# Shaping a minibinder against an acylphosphatase

The target, an acylphosphatase from Longimicrobium, or possibly one domain of it: MAEAGYRVTGRVQGVGFRWWTRSLATRLGVTGTVRNMPDGAVVVHARGSDEQLASFHVELGKGPFGSRVTAVEPLPFSADGFADGEFVIVR

The starting minibinder, 63 residues long: MANSKSGSSGEREALEAELQMLYDEFMKEYHEAEKKGDIAKLNSPEMIRKYQKMLELIEILDL

This is the structural model for those sequences.
């Protein structure tokens, strides 16, 4: 199993990014967390196979309809807020 | 009762199902119109209203 952290920037809050990310993760079999940051970014921490995370990373760069992702930057992985076997929206 | 903060778990589950259904329908229609170059459909009041409804559900559900 692999682990990754992502900092997503752009027009990514107020557009359903957290909901869309959870739906994406569930579809791909990725577990983790997504949260809005006070500076306007969305932070994602994910666990899955190398193949699952590669697909997840590509899709994060697209975002939901109405969003505009300008960057997806790596972050050190953190399991803070994880619930095993789930992908969780954290406030 | 539109002013309730959060209803029963059944009500929340129904709203999430509606959100998922609307998003799937919207994306299917959007993709079909985009593929055909149907600009009028892409900018139609119907498409705009569907997207606005999705945003309302997202806000209500804090998603």
């Amino acid at each position: 199993m692999a682990e990754a952290g992502y900092r997503v920037t752009g027009r990514v809050q107020g557009v359903g990014f957290r909901w869309w990310t959870r739906s994406l993760a569930t579809r791909l079999g990725v577990t983790g967390t997504v949260r809005n940051m006070p500076d306007g970014a969305v932070v994602v921490h994910a666990r899955g196979s190398d193949e699952q995370l590669a697909s997840f990373h590509v899709e994060l760069g697209k975002g939901p309809f109405g969003s505009r992702v300008t960057a997806v930057e790596p972050l050190p992985f953190s399991a803070d807020g994880f619930a095993d076997g789930e992908f969780v929206i954290v406030r | 009762m539109a002013n309730s903060k959060s209803g029963s778990s059944g009500e929340r589950e129904a709203l999430e199902a509606e959100l998922q259904m609307l998003y799937d329908e919207f994306m299917k229609e959007y993709h079909e119109a985009e593929k055909k170059g149907d600009i009028a459909k892409l900018n139609s009041p119907e498409m705009i209203r569907k997207y606005q409804k999705m945003l309302e559900l997202i806000e209500i559900l804090d998603l």

The site centres on a target helix carrying Arg18, Trp19, Trp20, Arg22 and Ser23. Loops contribute Gly14 to Gly16, Pro64 to Gly66 and Arg91, and a strand adds Ile89. The binder meets this aromatic, positively charged surface with its first and third helices and its C-terminal loop.

All structures and binding changes here come from computation, and none has been checked by experiment. Each variant is built on the best design so far, the incumbent, and compared with it.

## The first helix and the C-terminal loop

The Y23F change is predicted to hurt binding severely. Tyr23, on the binder's first helix, rests against target Trp19 and Trp20, whereas the variant cannot be placed reliably on the target. Phenylalanine lacks only the hydroxyl, which suggests that this group matters, although the starting contacts do not show why.

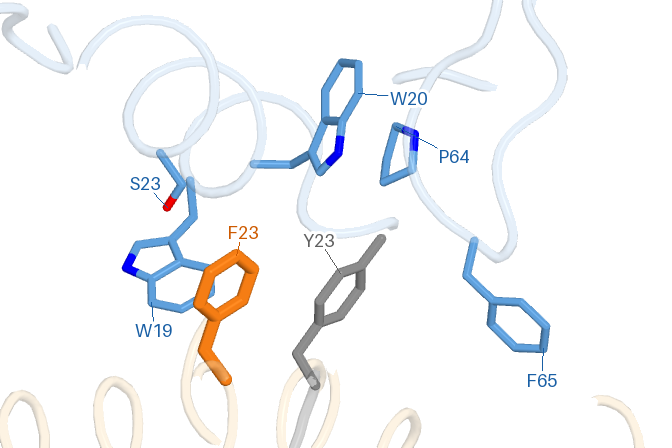
Y23F beside target Trp19, Trp20 and Phe65, with the old side chain gray, the new one orange and target residues blue. The close-ups each come from a single predicted structure, whose polar contacts are dashed; the text counts only contacts that most of the models share.

Computed for E16A, binding to the target is weaker. Binder Glu16, on the same helix, forms a salt bridge with target Arg22. Alanine has neither the charge nor the reach for that pairing, which may be why no dependable complex emerges.

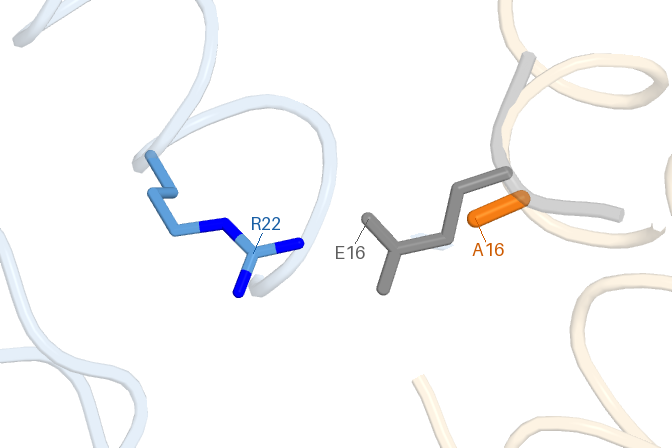
E16A beside target Arg22.

The variant combining Y30K, K36N and L63F is predicted to be roughly on par with the incumbent. On the binder's first helix, Lys30 keeps the tyrosine's contact with target Phe65, and position 36 has no lasting partner either way. Binder Phe63 still touches target Trp19 and adds Ile89, but loses the leucine's backbone hydrogen bond with Trp19. Gain and loss may cancel, and the starting design stays.

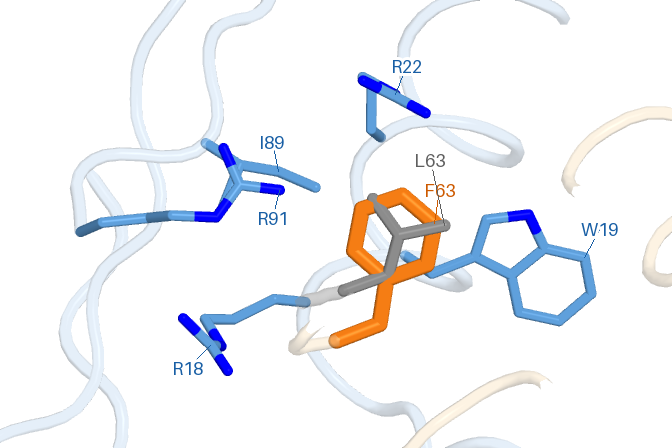
L63F among target Arg18, Trp19, Arg22, Ile89 and Arg91.

## Around the target's glycine loop and Trp19

When L55N is introduced, the modelled complex is weaker. Leu55, on the binder's third helix, only grazes target Gly14 and Val15, and the variant's placement is uncertain. So faint a contact explains little, though a polar amide may suit the local packing or the helix less well than leucine.

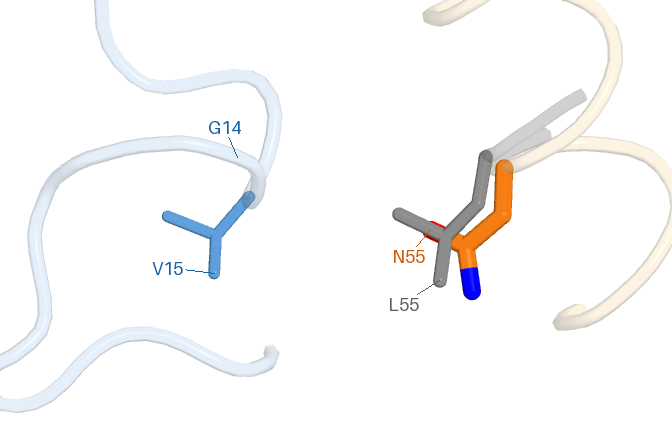
L55N near target Gly14 and Val15.

As a result of L19P, predicted affinity decreases. Binder Leu19 lies against target Trp19, and with proline no trustworthy arrangement is found. Proline lacks the backbone hydrogen that helical bonding needs, so it probably distorts the first helix as well as removing a hydrophobic contact.

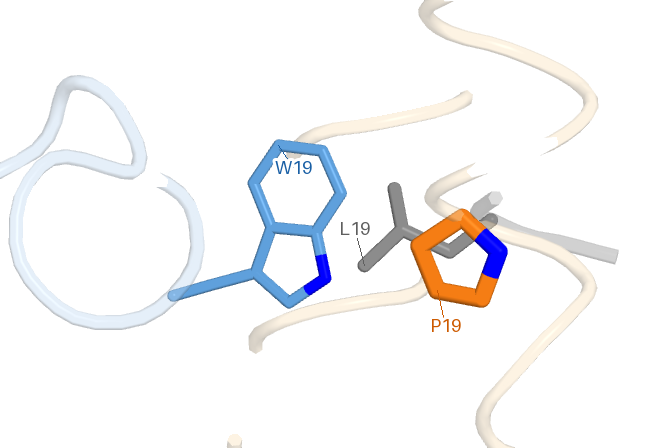
L19P beside target Trp19.

Predicted binding after I58Y improves greatly. On the binder's third helix, Ile58 touches only target Gly16, while Tyr58 reaches Val15, Gly16 and Trp19. Glycine leaves the target's backbone exposed, and a broad, flat ring plausibly covers it better than a short, branched side chain. This variant becomes the incumbent.

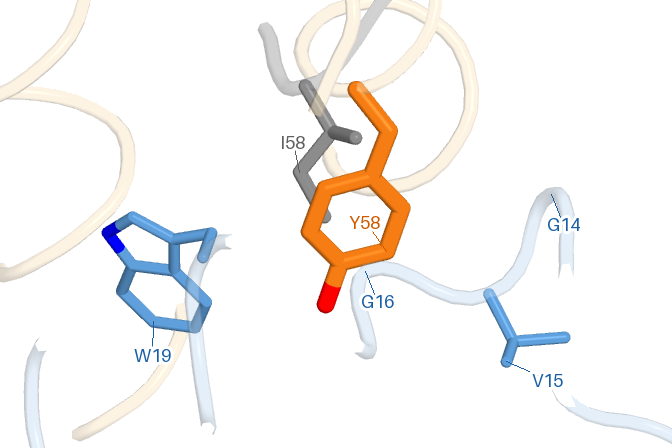
I58Y with target Gly14, Val15, Gly16 and Trp19.

## The target's Phe65 and its arginine pair

The M27F change is expected to hurt binding badly. Met27, on the binder's first helix, is one of several side chains around target Phe65, and the variant has no well-defined placement. A flexible methionine may fit this shared space where a rigid ring would crowd its neighbours.

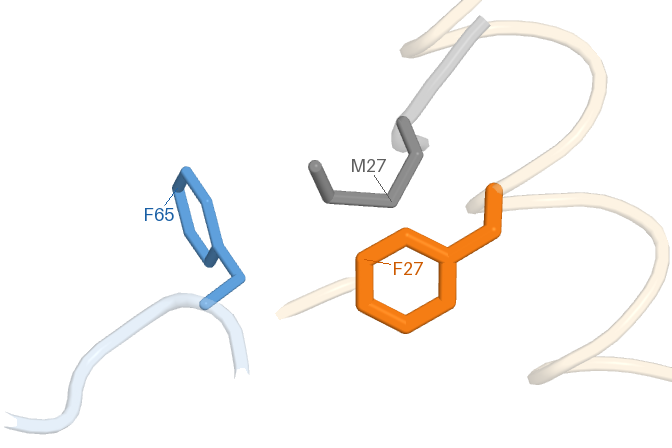
M27F beside target Phe65.

Computed for D62Q, binding is far weaker. Asp62, in the binder's terminal loop, makes salt bridges and backbone hydrogen bonds with target Arg18 and Arg91, and also leans against Arg91. Gln62 retains only the backbone bond to Arg18. A neutral amide appears unable to replace a negative charge between two arginines.

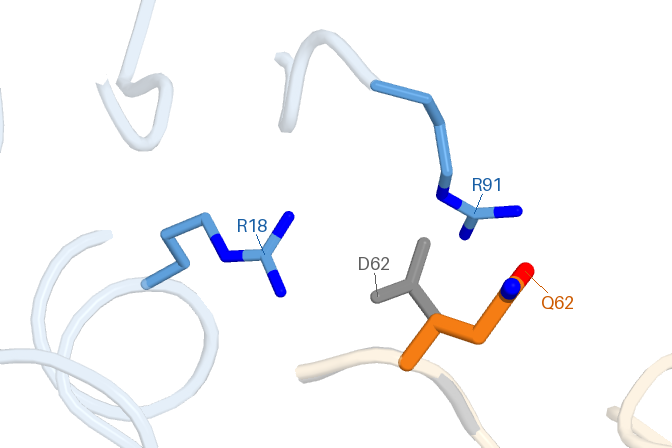
D62Q with target Arg18 and Arg91.

The variant carrying Y30H, L61M and L63V likely binds more tightly than the incumbent, by prediction. Each new binder residue keeps its predecessor's contact: His30 with target Phe65, Met61 through a backbone hydrogen bond with target Arg91, and Val63 with target Trp19. Binder Tyr58 meanwhile loses touch with Trp19. These contacts do not explain the gain, and no single substitution can be credited. All three join Tyr58 in the new incumbent.

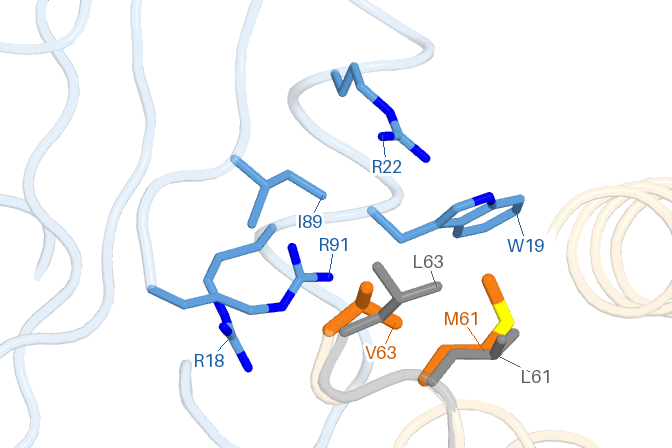
L63V and L61M near target Arg18, Trp19, Arg22, Ile89 and Arg91.

When K53R is introduced, the predicted complex is about as tight as before. Neither residue at this third-helix position holds a contact with the target, and the positive charge is conserved. Binder Tyr23 gains packing against target Phe65 without evident benefit, and the substitution is not kept.

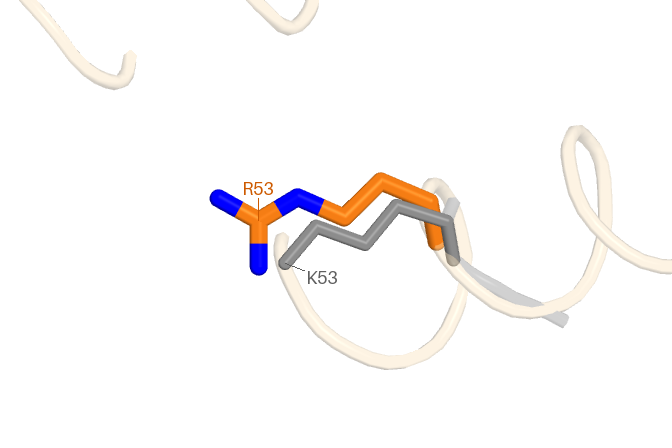
K53R, with no target residue close enough to be drawn.

As a result of D62M, computed affinity decreases sharply. Methionine cannot form the salt bridges that binder Asp62 makes with target Arg18 and Arg91, and the complex becomes uncertain. A polar and a hydrophobic replacement have now both fared poorly, pointing to the carboxylate as the important feature.

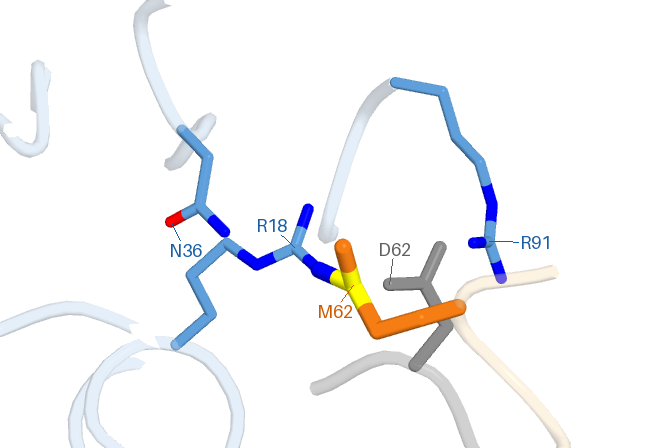
D62M with target Arg18, Asn36 and Arg91.

## Along the target helix and beyond the site

Predicted binding after Q20R remains comparable. Gln20, on the binder's first helix, lies against target Trp19. Arginine preserves that contact and adds a hydrogen bond to target Ser23, which perhaps only replaces bonds to water. The incumbent keeps glutamine.

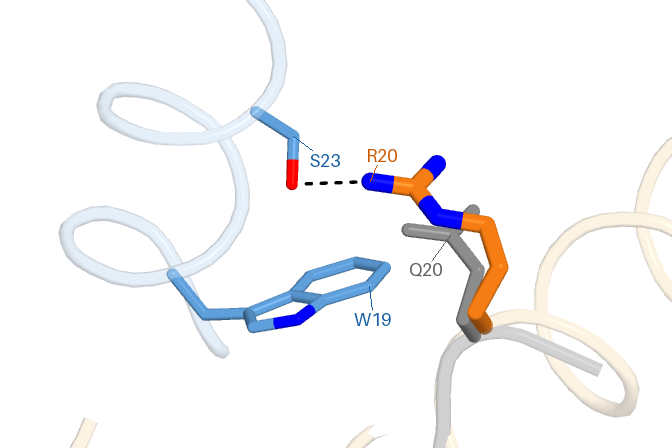
Q20R beside target Trp19 and Ser23.

The combined Q20R, K53R and M61L change is computed to be about neutral for binding. Binder Arg20 again reaches target Ser23, binder Arg53 finds no stable partner, and binder Tyr23 picks up contact with target Trp20. At the end of the third helix, Leu61 makes the same backbone bond to target Arg91 as methionine, so that bond seems to accept either side chain. None of these is carried forward.

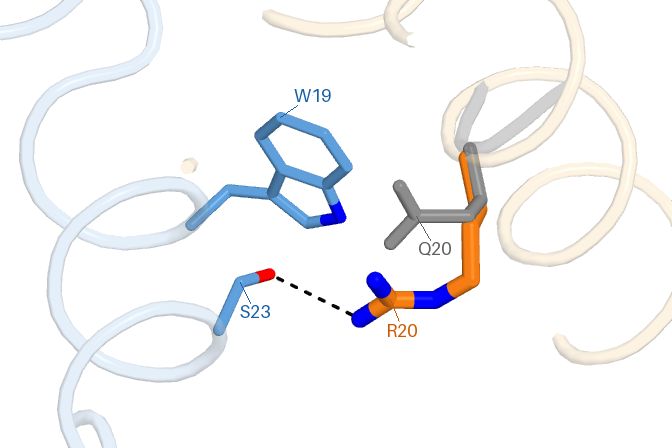
Q20R in the triple variant, with target Trp19 and Ser23.

Computed for Y23F, D62L and V63I together, binding is much weaker. In the incumbent, Tyr23 sits against target Trp19 and Pro64 and hydrogen-bonds to the backbone of Phe65. Binder Asp62 pairs with target Arg18 and Arg91, and binder Val63 touches target Trp19. The variant yields no reliable complex. Losing the hydroxyl and the carboxylate fits the earlier results, but the three effects cannot be separated.

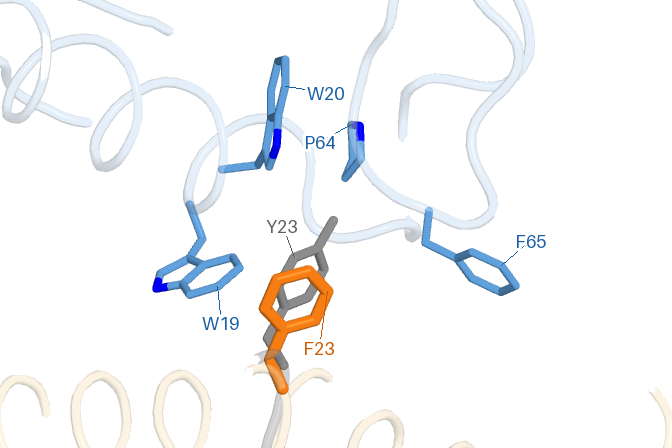
Y23F, with the variant laid onto the earlier design's pose, near target Trp19, Trp20, Pro64 and Phe65.

The variant with Q20R, N43K and E59K is expected to bind about as well as the incumbent, which stays. Binder Arg20 once more contacts target Trp19 and Ser23. Binder positions 43 and 59, on the second and third helices, have no persistent target contact before or after, which may explain why added positive charge is tolerated despite the arginine-rich site.

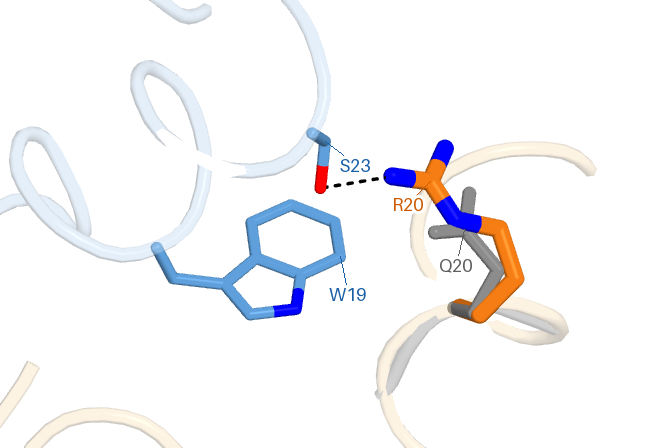
Q20R in this combination, beside target Trp19 and Ser23.

When S9P is introduced, modelled binding is essentially no different, and the incumbent is retained. Neither residue engages the target steadily. Binder position 9 lies near the start of the first helix, where proline is generally easier to accommodate than further along, as at position 19.

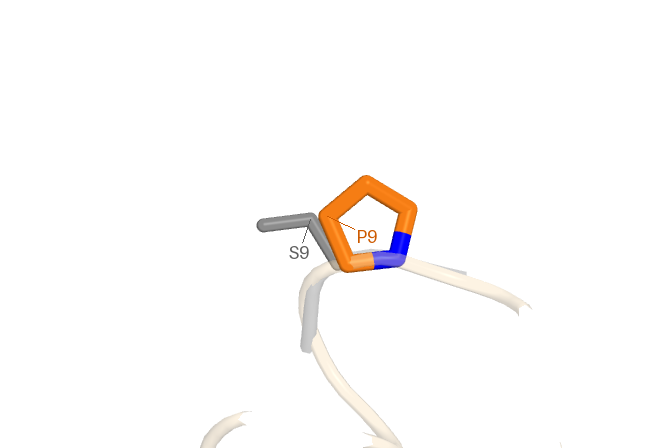
S9P, with no target residue near enough to be shown.

As a result of Y23L, predicted affinity falls steeply. Binder Leu23 touches only target Trp20, giving up the tyrosine's contacts with Trp19 and Pro64 and its hydrogen bond to the Phe65 backbone. Binder Glu16 trades its salt bridge with target Arg22 for packing against Trp19. Binder Gln20 swaps packing against target Trp19 for hydrogen bonds to Trp19 and Ser23, and binder Met27 leaves target Phe65. Taken with Y23F, this suggests that the whole tyrosine, hydroxyl included, helps seat the first helix. Tyr23 stays.

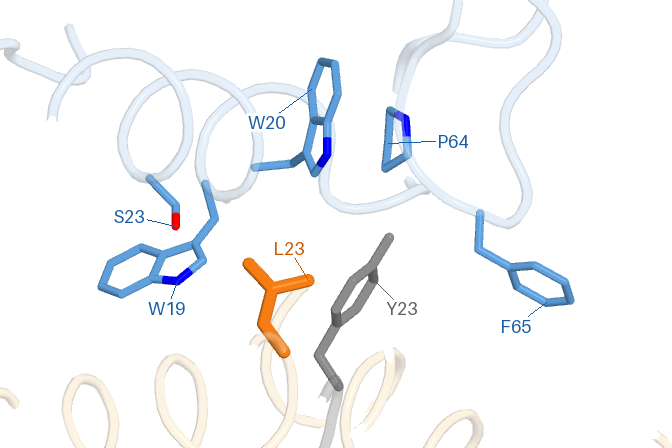
Y23L among target Trp19, Trp20, Ser23, Pro64 and Phe65.

## The whole interface

The best design carries Y30H, I58Y, L61M and L63V. Its interface is modelled with confidence, and it is predicted to bind far better than the start.

Its sequence: MANSKSGSSGEREALEAELQMLYDEFMKEHHEAEKKGDIAKLNSPEMIRKYQKMLELYEIMDV

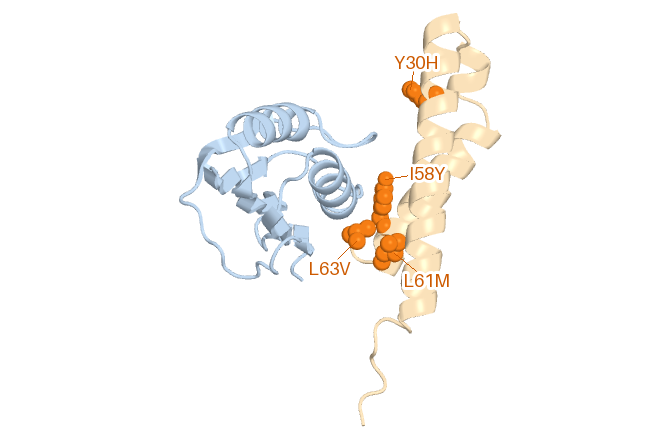
The final complex, with the target pale blue, the binder pale orange and side chains that differ from the start as orange spheres.

For this target, the predictions favor a tyrosine at binder position 23, reaching from target Trp19 to the Phe65 backbone, and another at binder position 58, covering target Val15 and Gly16. They also favor acidic side chains opposite the target's arginines: binder Asp62 for Arg18 and Arg91, and binder Glu16 for Arg22. Around these, they support keeping the binder's Leu19 and Leu55, with its flexible Met27 against target Phe65.

Binder positions 20, 30, 61 and 63 accept more than one side chain, with His30, Met61 and Val63 favored as a set. Changes away from the interface show no predicted benefit. The changes to avoid in the binder are removing the Tyr23 hydroxyl, neutralizing Glu16 or Asp62, and placing phenylalanine at 27, asparagine at 55 or proline within the contacting stretch of the first helix.